Client: The target is a SnoaL-like protein from Nesterenkonia: MTEILPHHISSAAEAIVRAFERNDENDYFSRFSPTCTFIFAPDDTVHADRASWHSAWGKLQESGWRVVSCRTLESGVRILAEGGVFWHVLETTAIVDGEPQTYRERETIVFEKSQEGLLAVHEHLSSVTEEGTAL

The starting nanobody, numbered sequentially along its chain, is: QVQLQESGGGLVQAGGSLRLSCAASGRTDDIFVMAWFRQTPGKEREFVAAIYWIIGLNLYADSVKGRLTISRGNAKNTVSLQMNVLKPDDTAVYYCAASEENTVKSIDYWGQGTQVTVSS

Predicted starting complex, target first:
Amino acid sequence: MTEILPHHISSAAEAIVRAFERNDENDYFSRFSPTCTFIFAPDDTVHADRASWHSAWGKLQESGWRVVSCRTLESGVRILAEGGVFWHVLETTAIVDGEPQTYRERETIVFEKSQEGLLAVHEHLSSVTEEGTAL
Amino acid sequence: QVQLQESGGGLVQAGGSLRLSCAASGRTDDIFVMAWFRQTPGKEREFVAAIYWIIGLNLYADSVKGRLTISRGNAKNTVSLQMNVLKPDDTAVYYCAASEENTVKSIDYWGQGTQVTVSS
Repeated sequence: MTEILPHHISSAAEAIVRAFERNDENDYFSRFSPTCTFIFAPDDTVHADRASWHSAWGKLQESGWRVVSCRTLESGVRILAEGGVFWHVLETTAIVDGEPQTYRERETIVFEKSQEGLLAVHEHLSSVTEEGTAL
Repeated sequence: QVQLQESGGGLVQAGGSLRLSCAASGRTDDIFVMAWFRQTPGKEREFVAAIYWIIGLNLYADSVKGRLTISRGNAKNTVSLQMNVLKPDDTAVYYCAASEENTVKSIDYWGQGTQVTVSS
């Protein structure tokens, strides 16, 4: 890859989202570097490598959690010298404790150029809280 | 093993507020869910609210939506239950719960409970 363009980054991210939506374990995890780091909604949910997240993902699937749909609502790309940053707001519907639940998240994925192509090397996921709702 | 310690219970007038807290200690790395349940004498424990840690989702029993809010506490492995607009029917022992699976249908650890009493 001689020059990294925005559509290279957004296509790599879309491939991750589609594999996640299909619950395609092999395709999904193949798109992350083995040393990829993950920070998920709680700050104390940090995975230092792909294997750590893969193990937790397996336990989630064993509990009956699975993705029904996942789509990007808005997104952006920032190109870096040897990769890029992708961010999006996504809406996920997943089965949780036997019931479909729909929720929104903000996700940042950092991609790096390698001999194997663009791989995700860091992911940060945080929950979107509804604003302006009076209690 | 995991130990759960609740705090923040007490007596409050109807319409009032309380904030419960629960801290988890021990081998907490494998906790997927932390939750609140409550129990009145002669009844089974009932689900109130949960945080599904790994997927970042909060869920509530229908009876408490809009009045009770579960959130992460300020300290690591701590959850809080903000309880607003309390009713006499909310009087119960509130238990913190944790599961090593992504489910509230099989709880691995229970706290000792904290009494909440709502007077009319």

Consultant: All structures and binding changes here are computed predictions, not observations.

Client: What would you expect from Y52F in the binder's CDR2?

Consultant: Weaker binding, likely. Y52 packs against the target's V96 and D97 and hydrogen bonds to D97. Phenylalanine keeps only the V96 contact, so the ring alone seems insufficient without the hydroxyl. The starting design remains the incumbent.

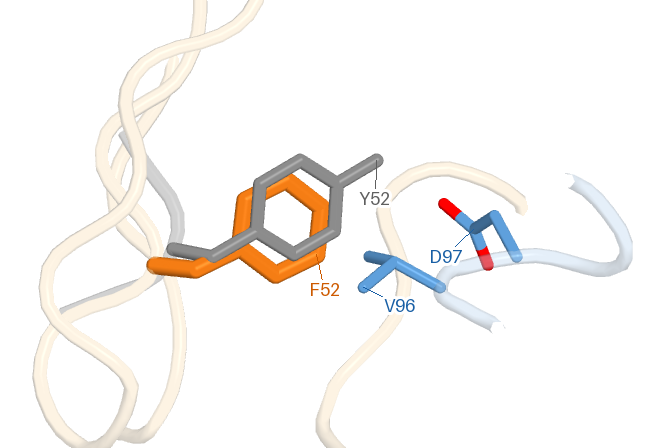
Y52F beside the target's V96 and D97, with the old side chain gray, the new one orange and target residues blue. Dashes in these pictures mark polar contacts in a single prediction; the text follows the consensus of the predictions, so the two can differ.

Client: How would you describe the impact of N102T in CDR3?

Consultant: Negative, by prediction. Threonine touches the target's L60, as asparagine does, but the binder's F32 loses that leucine. The binder gains a salt bridge from D30 to target K59 and packing from I54 to target W53, which apparently fail to compensate.

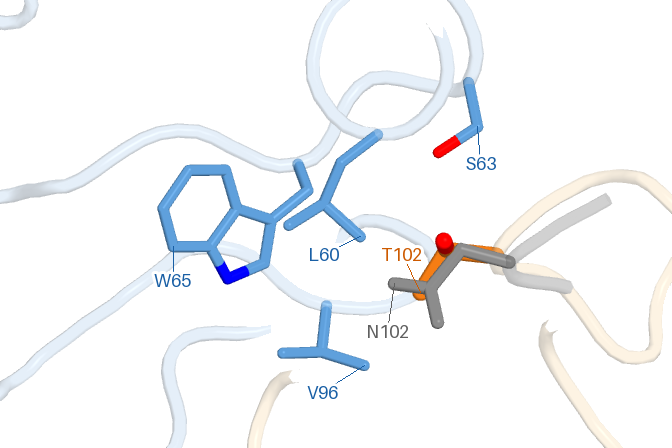
N102T with the target's L60, S63, W65 and V96.

Client: Does T103I, also in CDR3, improve binding, or is it a liability?

Consultant: It's a major predicted liability. The binder's T103 hydrogen bonds to the target's D97, and the mutant has no reliable bound pose. Isoleucine is branched like threonine, but it probably leaves the carboxylate facing a hydrocarbon where it had a polar partner.

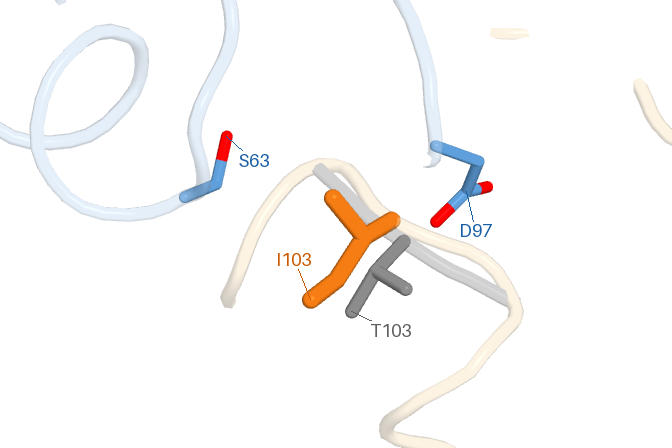
T103I laid onto the earlier design's pose, with the target's S63 and D97.

Client: Is it correct to say that the mutant with I55V in CDR2 and N102V in CDR3 outperforms the incumbent?

Consultant: No, it is predicted to underperform. The shorter V55 keeps the target's L60 and W65 but no longer reaches V96. V102 touches target L60 and S63, and the binder's W53 picks up target D43. As with N102T, the binder's F32 loses L60, so a small branched residue at 102 may disturb that packing, though either change could be responsible.

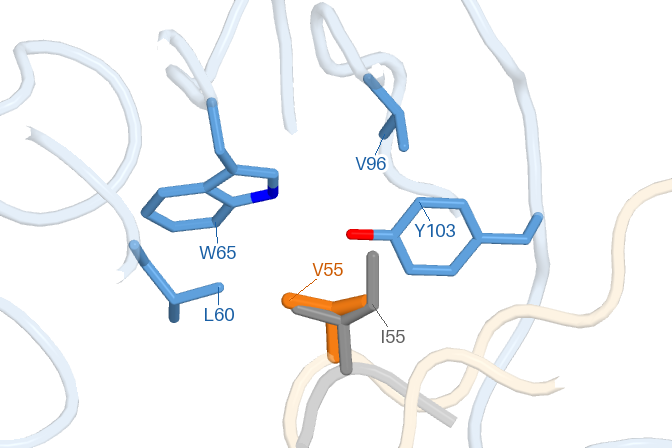
I55V with the target's L60, W65, V96 and Y103.

Client: Is the binder improved by I54K in CDR2?

Consultant: It appears so in the predictions. Isoleucine contacts only the target's L60. Lysine keeps that contact and also lies against D43, forming a salt bridge. Its long hydrocarbon stem and charged tip seem to suit a spot between a hydrophobic helix residue and an acidic loop. This mutant becomes the incumbent.

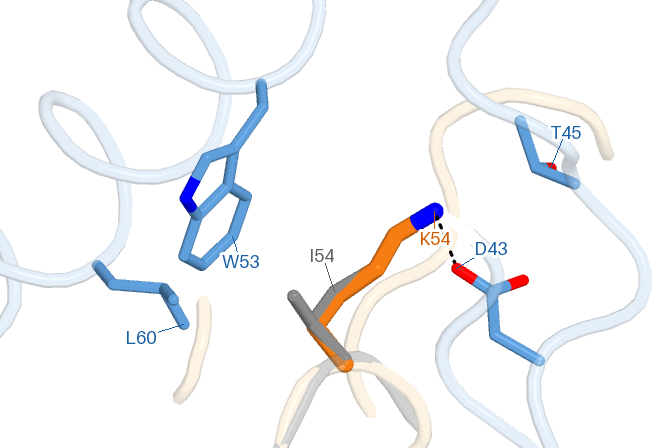
I54K with the target's D43, T45, W53 and L60.

Client: What would you expect from Y52V?

Consultant: Expect much weaker binding, with no convincing placement on the target. Valine lacks both the hydroxyl that bonds to the target's D97 and the ring that covers V96. Since phenylalanine fares less badly against its own incumbent, both parts of tyrosine probably contribute.

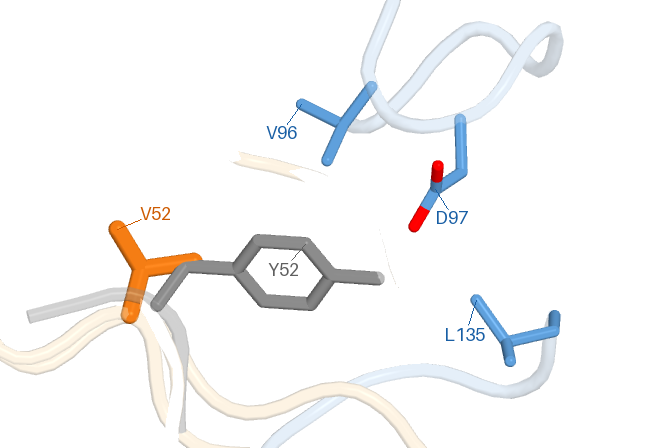
Y52V laid onto the earlier design's pose, with the target's V96, D97 and L135.

Client: What is the impact of E101R together with N102F in CDR3?

Consultant: Positive, the predictions say. E101 has no consistent contact, and R101 only grazes the target's S63. F102 keeps target L60, adds W65 and hydrogen bonds to S63 through its backbone. In CDR2, I55 trades target L60, W65 and V96 for Y103, I51 meets target P42, and K54 bonds to target H47.

An aromatic ring plausibly covers the L60 and W65 patch better than threonine or valine can, but its contribution can't be separated from the charge reversal at 101. Both changes join the incumbent.

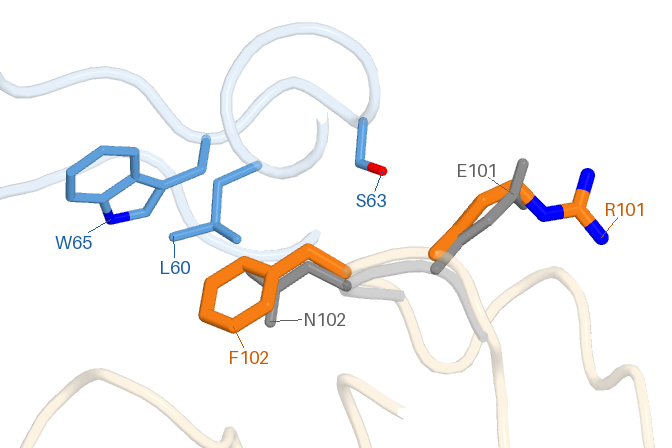
N102F and E101R with the target's L60, S63 and W65.

Client: Does W53L in CDR2 help, or is it a liability?

Consultant: It improves predicted binding. Tryptophan and leucine both rest on the target's P42 and D43, but leucine also makes a backbone-to-backbone hydrogen bond with D43. Shedding the bulky ring may let the two loops fit together more comfortably. The change is carried forward.

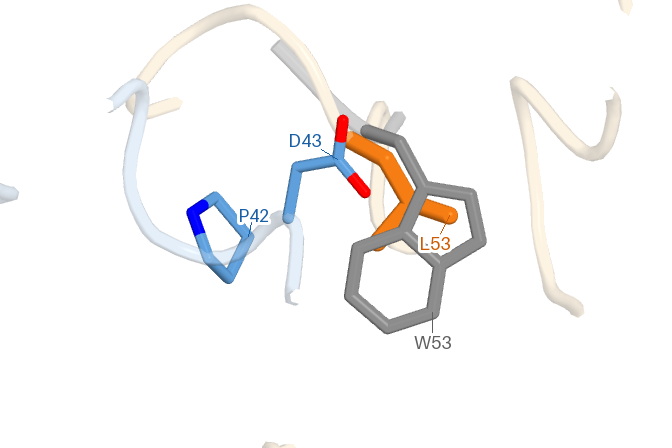
W53L with the target's P42 and D43.

Client: Does the mutant with I51W and N58L, both in CDR2, outperform the incumbent?

Consultant: No, its predicted binding is far worse. W51 still touches the target's P42, while L58 loses asparagine's faint contact with G132. The whole binder shifts: its L53 leaves P42, and its K54 loses both packing on target D43 and the bond to H47. Crowding by tryptophan is a plausible cause, though unproven in this pair.

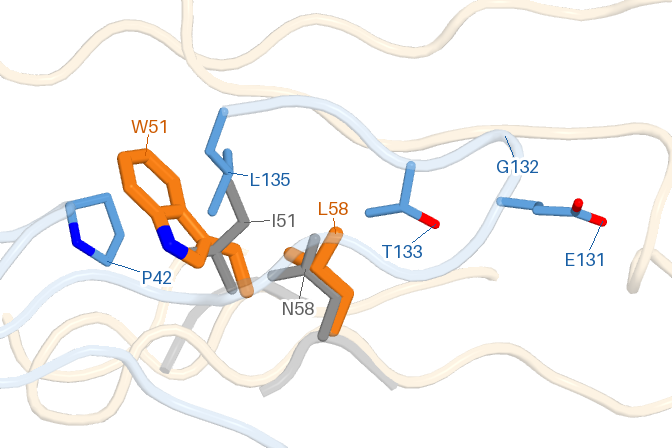
I51W and N58L with the target's P42, E131, G132, T133 and L135.

Client: Is the binder improved by F32L in CDR1 combined with K54I?

Consultant: It appears not; predicted binding worsens. F32 spans A56, K59 and L60 on the target's helix, whereas leucine reaches only L60. I54 packs against target F40, W53 and L60 but gives up the D43 salt bridge and the H47 bond, and the binder's I51 leaves target P42. The earlier I54K result suggests that losing lysine explains at least some of the decline.

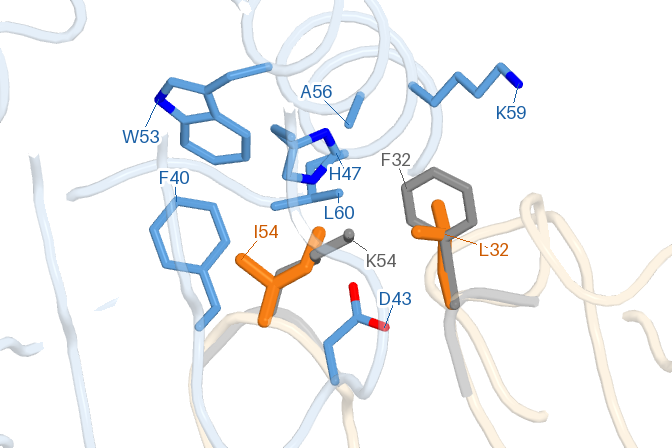
K54I and F32L with the target's F40, D43, H47, W53, A56, K59 and L60.

Client: What would you expect from N58D?

Consultant: Expect roughly unchanged binding. The binder's N58 only brushes the target's G132, and aspartate finds no lasting partner, so there seems little to lose here. That also casts more suspicion on I51W in the earlier pair, although aspartate can't stand in for leucine. The incumbent stays.

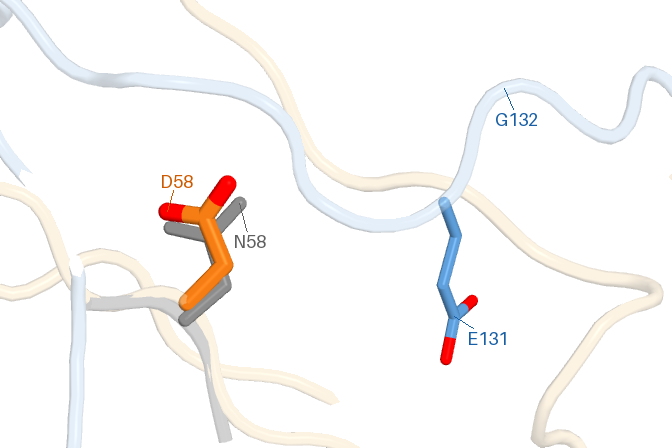
N58D with the target's E131 and G132.

Client: How would you describe the impact of F32P with L57M in CDR2?

Consultant: Strongly negative, by prediction. Proline loses all of F32's packing on the target's helix and may also distort CDR1. M57 retains leucine's contacts with target V96, Q101 and Y103, though the binder's L59 loses Q101. The contacts point mainly to proline, without clearing methionine.

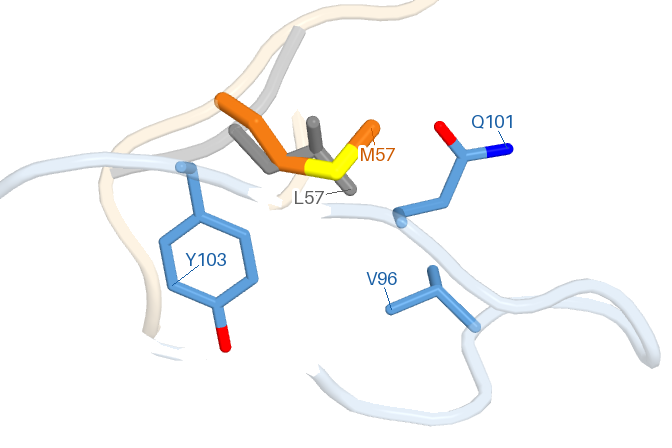
L57M with the target's V96, Q101 and Y103.

Client: Is G56I in CDR2 an improvement or a liability?

Consultant: A severe liability in the predictions. In the incumbent, G56 hydrogen bonds through its backbone to the target's E105. Isoleucine replaces that bond with packing on target P42, L125, S126 and S127, while the binder's I51 loses P42 and its L53 loses its packing on P42 and D43. Glycine probably allows a close approach that a bulky side chain prevents, whatever new contacts it brings.

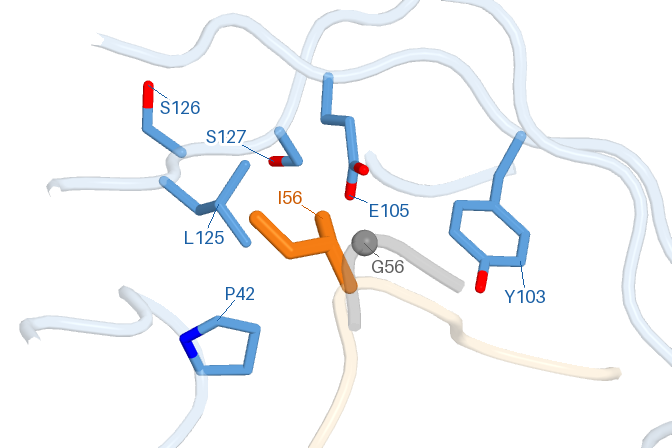
G56I with the target's P42, Y103, E105, L125, S126 and S127.

Client: Is it correct to say that L53R outperforms the incumbent?

Consultant: No, predicted performance is on par. Arginine swaps leucine's packing and backbone bond for a salt bridge with the target's D43. The binder's K54 gains target W53, while its framework R72 loses a bond to the backbone of target P42. The trade seems even, suggesting more than one way to engage this loop. Leucine stays.

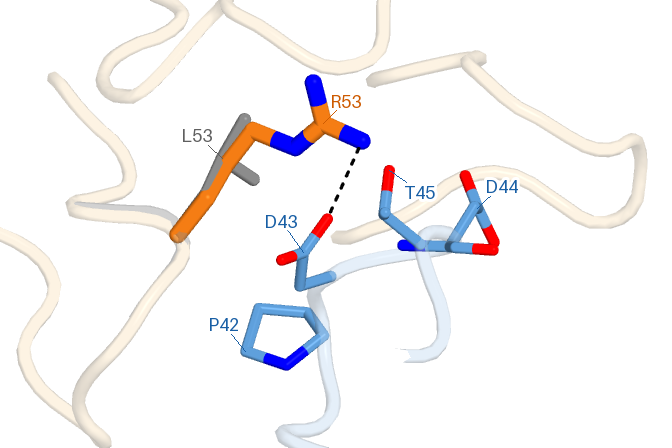
L53R with the target's P42, D43, D44 and T45.

Client: Is the binder improved by D29Q in CDR1?

Consultant: It appears not; predicted binding hardly changes. Both side chains just skim the target's T45, so the charge at this peripheral position seems to matter little. The incumbent keeps D29.

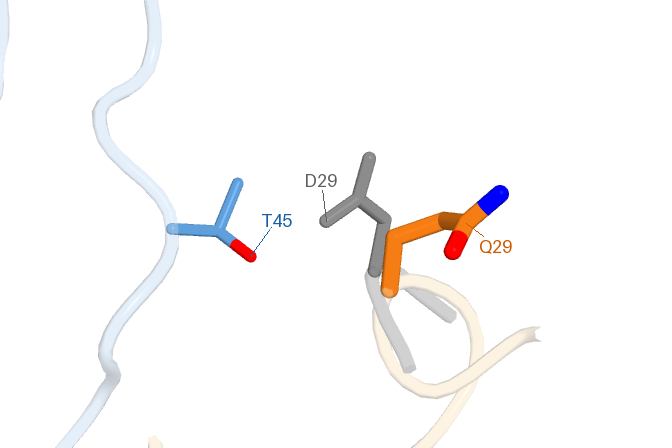
D29Q with the target's T45.

Client: What would you expect from T103R?

Consultant: Weaker binding, likely. Arginine lies against the target's S63 and D97 but loses threonine's hydrogen bond and forms no salt bridge. The binder's R101 and K105 gain backbone bonds to S63 and D97, respectively. However, its Y52 loses packing on D97, L53 leaves target P42, and F102 loses its S63 bond. With isoleucine also faring poorly, the position seems to need a short, well-placed hydrogen bond donor.

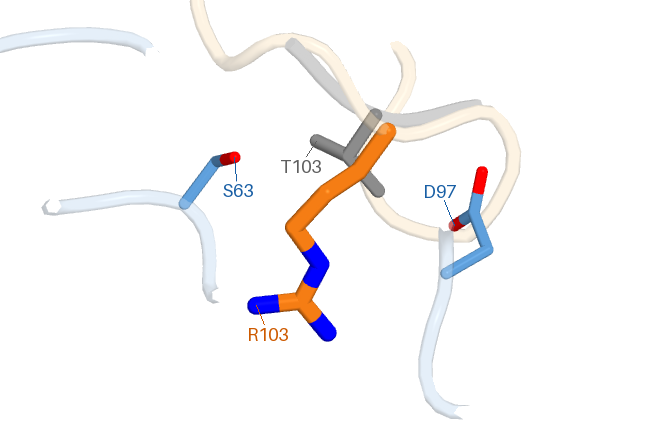
T103R with the target's S63 and D97.

Client: What is the impact of L57E?

Consultant: Very negative, most likely, as no dependable complex is predicted. The binder's L57 nestles against the target's V96, Q101 and Y103. Methionine preserves those contacts, but glutamate would put a charge on this largely nonpolar patch, close to the acidic D97, which probably explains the loss.

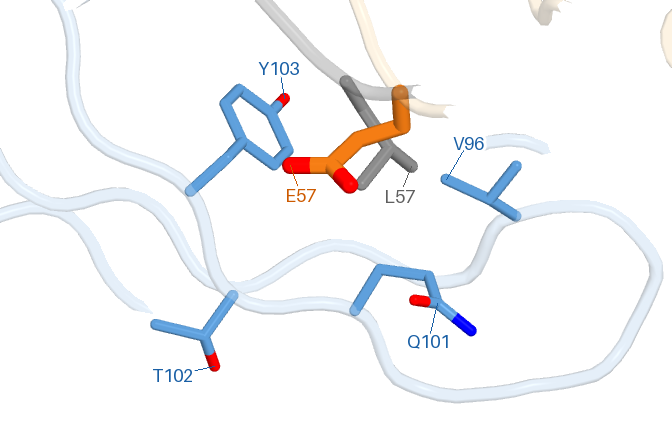
L57E with the target's V96, Q101, T102 and Y103.

Client: Which design is best overall?

Consultant: The incumbent carrying W53L, I54K, E101R and N102F. It is predicted to bind far better than the starting design, with a confidently modelled interface: QVQLQESGGGLVQAGGSLRLSCAASGRTDDIFVMAWFRQTPGKEREFVAAIYLKIGLNLYADSVKGRLTISRGNAKNTVSLQMNVLKPDDTAVYYCAASERFTVKSIDYWGQGTQVTVSS

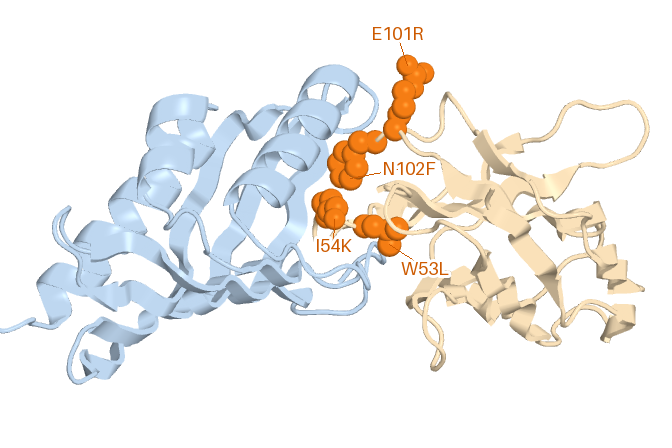
The whole final complex, with the target pale blue, the binder pale orange and the side chains that differ from the start as orange spheres.

Client: What does this target want from a binder?

Consultant: The predictions favor precise hydrogen bonding around the target's D97, supplied by the binder's Y52 and T103 and supported by V104 and K105. Beside it, the patch of target V96, Q101 and Y103 suits a nonpolar side chain such as the binder's L57.

On the target's helix around L60 and the adjacent W65, they favor aromatic cover from the binder's F32 and F102, although both are judged only from paired changes. At the target's acidic loop, from P42 to H47, they favor lysine at binder position 54 and leucine or arginine over tryptophan at 53, with framework R72 pairing with target D44. Binder position 56 is best left as glycine, while 29 and 58 seem to tolerate modest polar swaps.

They argue against removing the binder's hydroxyls at 52 or 103, putting an acid at 57, adding bulk at 56 and probably 51, or using a small branched residue at 102. New contacts are no predicted gain when they displace the ones that seat the binder.